Side-chain changes in a minibinder against a DUF3019 protein

The target is a DUF3019 domain-containing protein from Paraglaciecola.

Target sequence: MFFKRQLIGMFLLFYGVSLSSNAQQELIGESSLLVQPNKCVALNQGRDCFAKIMVSWRQSTENDYCLFVKVVERPPLLIKCWDSVNQAQWEYEFQSAMDGHFILMEKSSDKVLASATIQVSWLYKANTRKRRWRLF

Starting binder sequence: SLLDDVQALINRLRRMYEQGRIPPSDYMATLRFLILETNEALAEDPSLTEAERRRIRQQIAELKRMLAEAERAAQ

Here is the predicted structure of the unmutated complex.
């Protein structure tokens, strides 16, 4: 799997060029998960931050995958699953006063393949104590 | 409480599965993720009381039973 050429072979130059356009994405042998944007700013500490984010991921192997999100002090949530794919994109409406952690896994495994975070920050801090318990 | 919220999630997930509102493979994947995360939380949070640790272990056992049932049904 290599980028062979950028130019799309509109000629019968061939396989290499046509295959290069589809196989030109380098599968670098490592999993990836990207959230855009990865920052969300609320006005005040403790208020929910709202963002529409694009979650995109790629794996080297075609398989069945699920995407989850977890926020501290909240149970994790299933966002979406895909069957027989090696990459996908999904628009997610993020709403949280705390950071969100996105996690990609194979359906039949408990192995985390990739993770990404959206960080929540505030313009105006409040004088509040953090909760110390971190289940989920 | 957070443990009450976890129990509510477990109960809701079971109902979705029993009602056919979630594909069995997605249900099992979600259970595996919950077991992973709950075990990690149990191992890594020093602030948990012993009563909380017992309740968490019971929730993990419940999740494992749910997964085993779903795996058997999917044979």
């Amino acid at each position: 799997m290599f980028f062979k050429r950028q130019l799309i072979g509109m000629f019968l130059l061939f396989y290499g060029v046509s295959l290069s356009s589809n196989a030109q994405q380098e599968l670098i042998g490592e999993s990836s998960l990207l959230v855009q944007p990865n920052k969300c700013v609320a006005l005040n500490q403790g208020r929910d931050c709202f963002a529409k984010i694009m979650v995109s991921w790629r794996q080297s192997t075609e398989n069945d995958y699920c995407l989850f999100v977890k926020v501290v002090e909240r149970p994790p949530l299933l966002i979406k699953c895909w069957d027989s794919v090696n990459q996908a994109q999904w628009e997610y409406e993020f709403q949280s006063a705390m950071d969100g952690h996105f996690i990609l896994m194979e359906k039949s495994s408990d192995k985390v393949l990739a993770s990404a975070t959206i960080q929540v920050s505030w313009l105006y801090k409040a004088n509040t104590r953090k909760r110390r318990w971190r289940l989920f | 409480s957070l443990l009450d919220d976890v129990q509510a999630l477990i109960n809701r997930l079971r109902r979705m599965y029993e009602q056919g509102r979630i594909p069995p493979s997605d249900y099992m994947a979600t259970l595996r993720f919950l077991i992973l995360e709950t075990n990690e939380a149990l191992a890594e949070d020093p602030s948990l009381t012993e009563a909380e640790r017992r309740r968490i272990r019971q929730q993990i056992a419940e999740l494992k039973r749910m997964l085993a049932e779903a795996e058997r049904a999917a044979q």

Every structure and outcome here is a computed view of the interface, and none comes from a laboratory measurement.

The first design makes two changes to the binder, D26E and D45G. For this variant, the predicted strength of binding shrinks relative to the parent, the best design so far, which here is the starting binder. In the parent, D26 in helix 2 rests against target C81 and forms a salt bridge with target K107, while D45, in a loop, hydrogen-bonds to the backbone of target R134. Glycine has no side chain to make that bond. The variant cannot be placed reliably, however, and either change could be responsible.

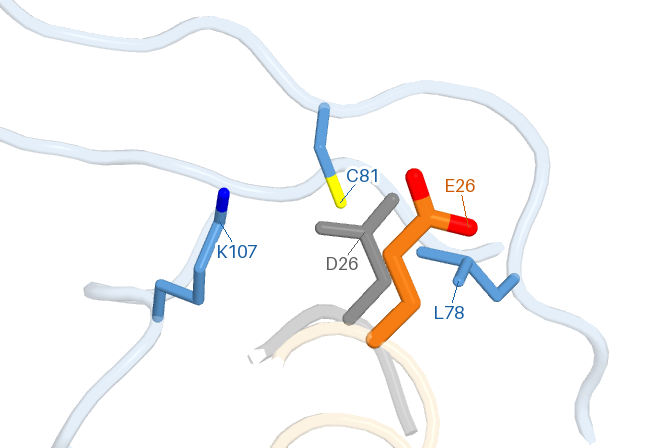
D26E beside target L78, C81 and K107, with the old side chain gray, the new one orange and the target's residues blue. Here and below, any dashes link polar atoms that lie close in one sampled model; only those that persist from model to model count as bonds in the text.

The next design pairs L2E with F33Y. As a result, predicted affinity decreases. The parent's L2, in helix 1, lies against target E73, R74, W133 and L135, and its F33, in helix 2, sits among target F68, P76, I103 and M105. Both changes bring polar groups to positions held by hydrocarbon side chains, a plausible cost, though the new contacts are uncertain.

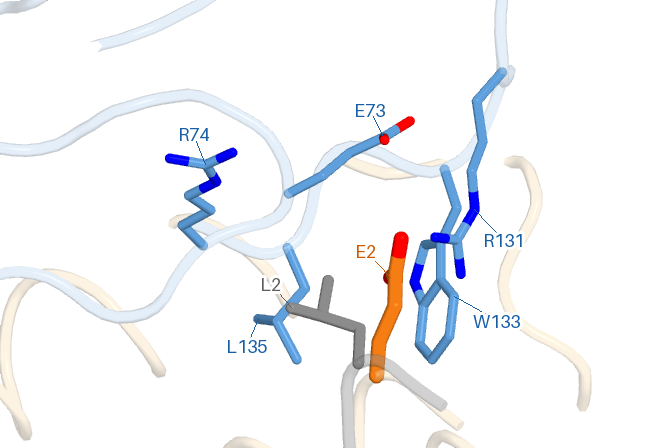
L2E laid onto the parent's pose, with target E73, R74, W133 and L135.

D26E is then made alone. Its modelled affinity is diminished versus the parent, and no dependable binding arrangement emerges. Glutamate keeps the charge of aspartate but adds a methylene group, so the shorter side chain may fit better between target C81 and K107.

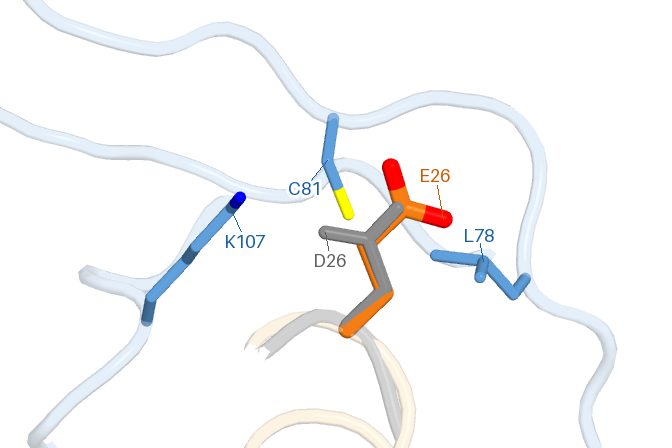
D26E laid onto the parent's pose, with target L78, C81 and K107.

F33Y is next combined with D45S. The pair is predicted to be unfavorable for binding. Tyrosine adds a hydroxyl to a ring surrounded by nonpolar target residues, and serine may be too short to reach the backbone of target R134. With the variant's position unresolved, neither explanation can be singled out.

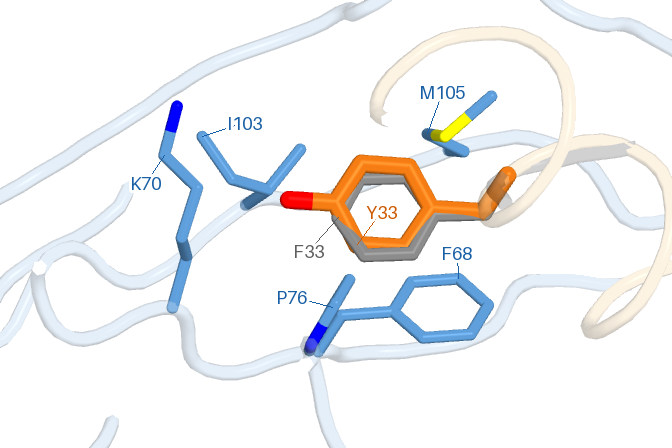
F33Y among target F68, K70, P76, I103 and M105.

With F33V, the binder's predicted hold on the target loosens. Valine is hydrophobic but much smaller than phenylalanine, and it probably cannot span target F68, P76, I103 and M105. The new contacts are again uncertain, but this single change suggests that the site needs size and shape as well as nonpolar character.

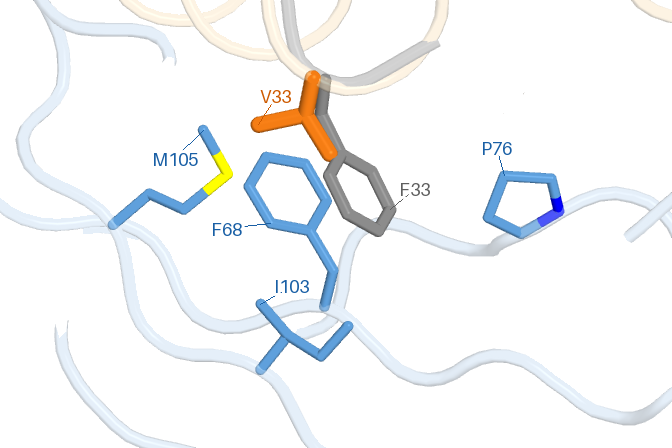
F33V laid onto the parent's pose, with target F68, P76, I103 and M105.

Carrying L2I and M16Q, both in helix 1, the design is predicted to be a stronger binder than the parent. I2 keeps contact with target E73 and R74, gives up W133 and L135 near the target's C-terminus, and picks up its P75. Neither methionine nor glutamine at position 16 touches the target consistently, so any effect there is presumably indirect. Credit cannot be divided on this comparison, and both changes pass into the new parent.

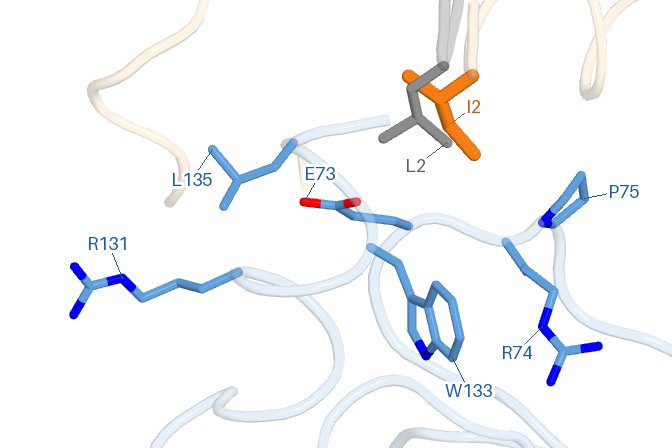
L2I with target E73, R74, P75, W133 and L135.

For the variant with I2D and L34M, the computed strength of binding shrinks sharply. In the parent, I2 lies along the target loop of E73, R74 and P75, and L34 in helix 2 meets the adjoining P76. Aspartate offers little nonpolar surface and could repel target E73, while methionine is more flexible than leucine. The variant has no trustworthy placement in which to check either idea.

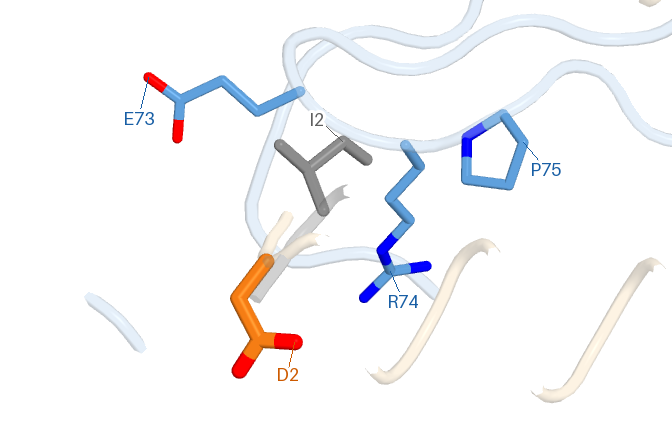
I2D beside target E73, R74 and P75.

As a result of I2E and R32A together, predicted affinity decreases greatly. The parent's R32, in helix 2, donates a hydrogen bond to the backbone of target K107 and leans on target S108, and an alanine side chain cannot make that bond. An acid at position 2 once more accompanies a loss and an ill-defined complex, although always alongside another change.

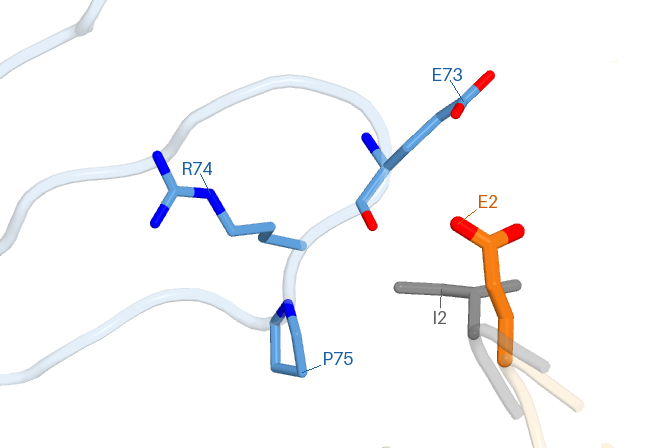
I2E laid onto the parent's pose, with target E73, R74 and P75.

The following design restores leucine with I2L and adds T38Q in helix 2. Its modelled affinity is much improved over the parent. L2 touches the same target residues as I2, namely E73, R74 and P75, and position 38 has no lasting contact before or after, so the contacts do not explain the gain. Glutamine generally suits a helix better than threonine, which may help. This design, with M16Q and T38Q relative to the start, becomes the parent.

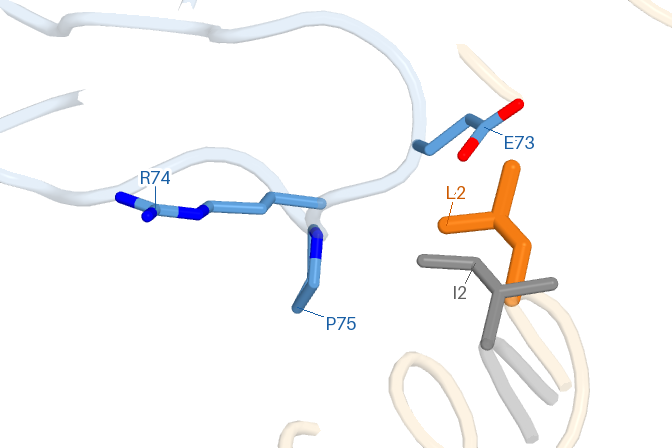
I2L beside target E73, R74 and P75.

L2I is now made by itself. The change is predicted to be unfavorable. Isoleucine still meets target E73, R74 and P75, while binder D26 comes close to the like-charged target D83. Leucine may fit the loop or the helix better than its beta-branched isomer. Its advantage here hints that the earlier gain from L2I with M16Q owed more to M16Q, though the backgrounds differ.

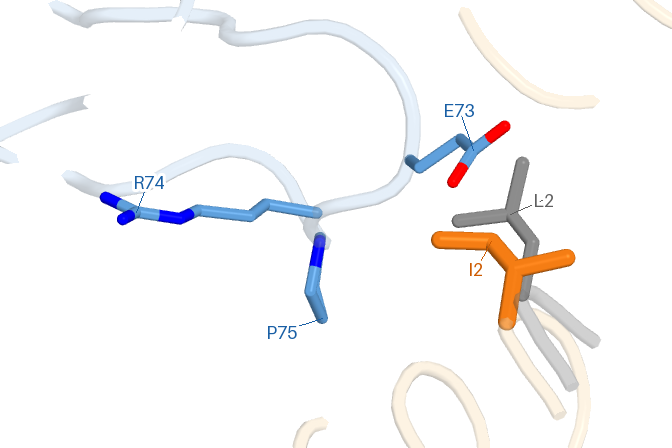
L2I beside target E73, R74 and P75.

With S25M and L36F, both in helix 2, the modelled hold on the target loosens considerably. S25 hydrogen-bonds to target K107, whereas methionine only grazes it. L36 brushes target M105, D110 and V112, and phenylalanine settles against V112. Binder D26 again approaches target D83. The firmer contact at position 36 may be poor compensation for the lost hydrogen bond, but the two changes are not separated.

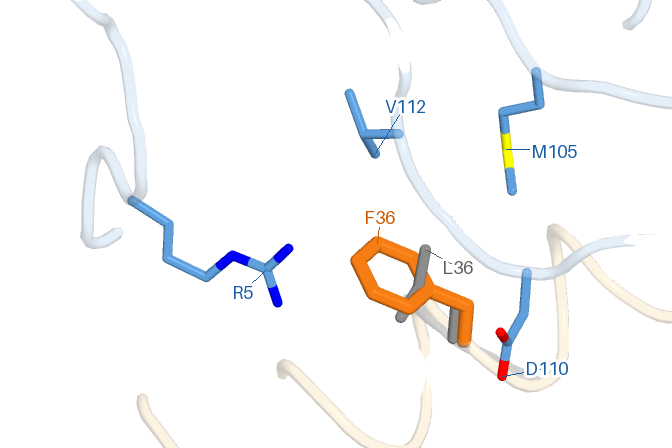
L36F with target M105, D110 and V112.

Carrying S25W and F33Y, the design is expected to be a far weaker binder than the parent. Tryptophan makes only glancing contact with target K107 and S108, and the serine's hydrogen bond is gone. Y33 retains the phenylalanine's neighbors, target F68, P76, I103 and M105, but the binder shifts and its E37 loses a salt bridge to target K70. Both large replacements for S25 thus accompany large losses, consistent with a preference for a small polar residue.

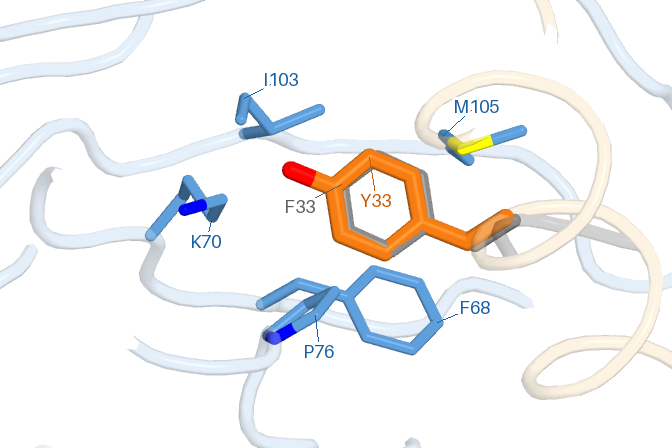
F33Y among target F68, K70, P76, I103 and M105.

For the variant with L2Q and D5W in helix 1, the predicted strength of binding falls steeply. Glutamine keeps only target E73 of the leucine's three partners. D5 lies against target P75, whereas tryptophan just skims target R74. Both positions lose their contact with the proline, which probably weakens the grip of helix 1 on this loop.

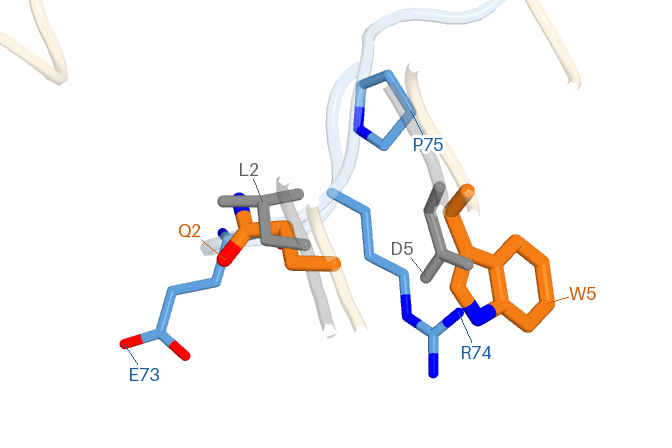
L2Q and D5W beside target E73, R74 and P75.

As a result of E37W, in helix 2, computed affinity increases. The glutamate lies against target K70 and forms a salt bridge with it, while the tryptophan instead covers target P75 and P76. Binder F33 gains contact with K70. Aromatic rings associate well with proline rings, and this likely outweighs the lost ion pair. Binder D26 also nears target D83, so that proximity does not preclude a gain. E37W is carried forward in the new parent.

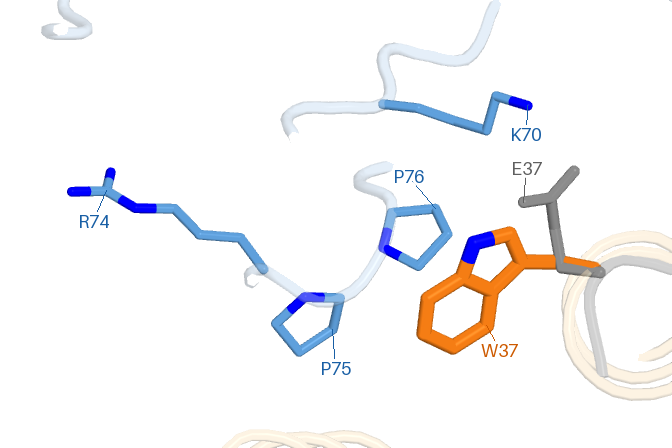
E37W with target K70, R74, P75 and P76.

The next design combines D26K and F33Y. Its predicted affinity is diminished versus the parent. Lysine still touches target C81 and removes the like-charge pairing with target D83, but it forfeits the salt bridge to target K107. Y33 keeps the four nonpolar partners and loses target K70. The binder's S25 hydrogen bond disappears too, as do the contacts of its T30 with target F68 and its L36 with target M105. The interactions with K107 may matter more than relief from D83, though the tyrosine could share the blame.

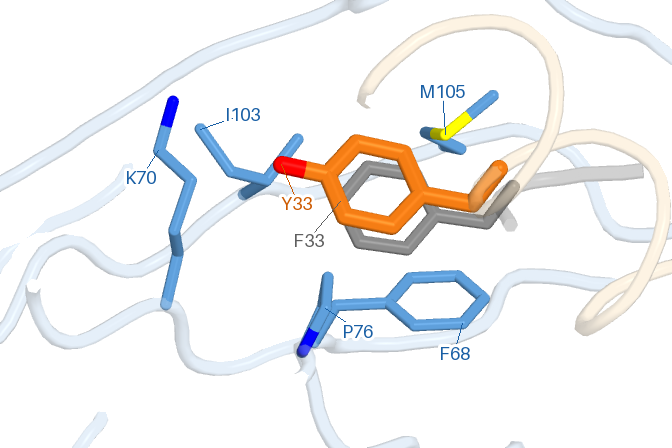
F33Y among target F68, K70, P76, I103 and M105.

A29G and F33M, both in helix 2, come next. Together they are predicted to be highly unfavorable. A29 sits against target K107, whereas glycine has only faint contact with it and with target F68. Methionine reaches target F68, P76, I103 and M105, but not K70. In helix 1, L2 and D5 leave target P75 as L9 meets it. Glycine tends to destabilize helices and methionine lacks a rigid flat face, so both could contribute.

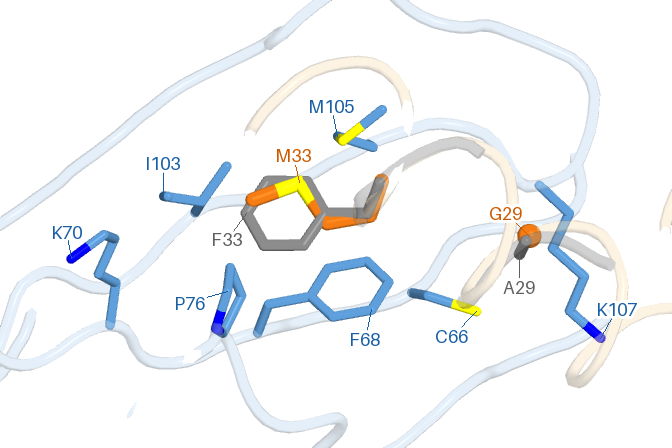
F33M and A29G with target F68, K70, P76, I103, M105 and K107.

With L2Y and V6A in helix 1, the predicted hold on the target loosens markedly. Tyrosine keeps the leucine's three loop contacts and adds target F136, while alanine nearly loses the valine's contact with target P75. The binder shifts, bringing its L9 onto P75 and its W37 onto target K70 in place of F33. The added contacts bring no net benefit, perhaps because the altered sizes seat the helix less well.

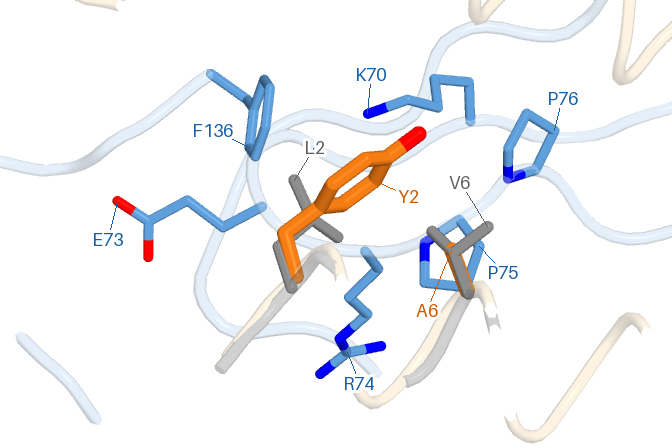
L2Y and V6A, with the old binder laid onto the new pose, beside target E73, R74, P75 and F136.

Carrying V6F alone, the design is expected to be a much weaker binder than the parent. Phenylalanine meets target P76 in place of the valine's partner, P75. The binder again shifts, and target K70 again passes from binder F33 to W37. Since both a smaller and a larger residue accompany this rearrangement, valine appears to give about the right spacing against the loop.

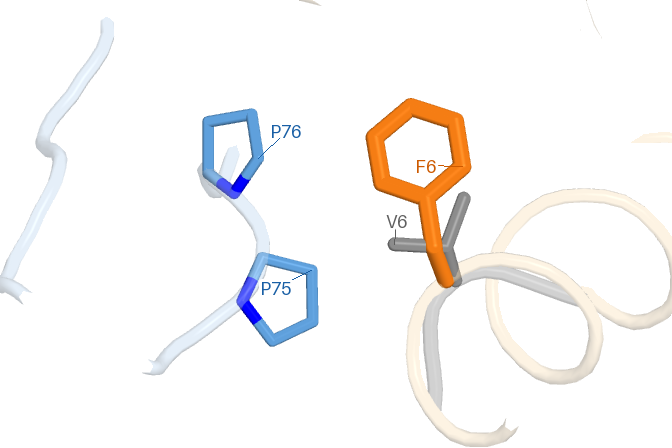
V6F beside target P75 and P76.

For the E18R variant, the predicted strength of binding persists at about the parent's level. Neither side chain at this helix 1 position makes regular contact with the target, which probably explains why reversing the charge matters so little. The change is not kept.

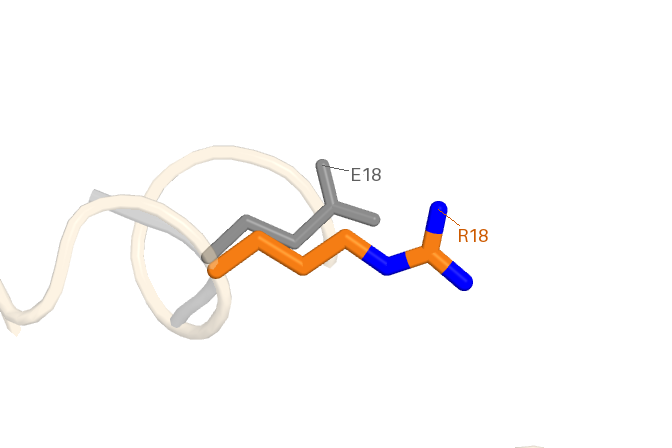
E18R, with no target residue close enough to be drawn.

The best design overall is the one produced by E37W. It differs from the start by M16Q, E37W and T38Q, has a confidently modelled interface, and is predicted to bind far more strongly.

Final binder sequence: SLLDDVQALINRLRRQYEQGRIPPSDYMATLRFLILWQNEALAEDPSLTEAERRRIRQQIAELKRMLAEAERAAQ

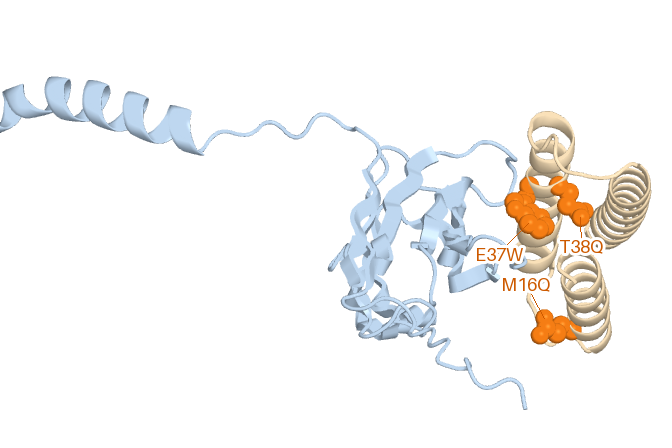
The whole final complex, with the target pale blue, the binder pale orange and the side chains that differ from the start as orange spheres.

The predictions favor a binder whose helix 2 presents phenylalanine at position 33 to target F68, K70, P76, I103 and M105, supported by T30, L34 and L36. Valine there lowers predicted affinity, and tyrosine and methionine appear only in losing combinations. At position 37, a broad aromatic ring over target P75 and P76 is preferred to a salt bridge with target K70.

Around target K107, the predictions favor keeping a small hydrogen-bonding S25, a short acidic D26, a compact A29, and R32 to reach the target's backbone. Lengthening D26 is unfavorable by itself, while the case against bulk at 25, lysine at 26, glycine at 29 and alanine at 32 rests on paired changes.

Against the target loop from E73 to P75, helix 1 fares best with leucine at 2, the original aspartate at 5 and valine at 6. A bulky ring at 6 is best avoided, as probably are polar or charged residues at 2. Glutamines at 16 and 38 accompany predicted gains without steadily touching the target, so positions outside the interface also deserve attention.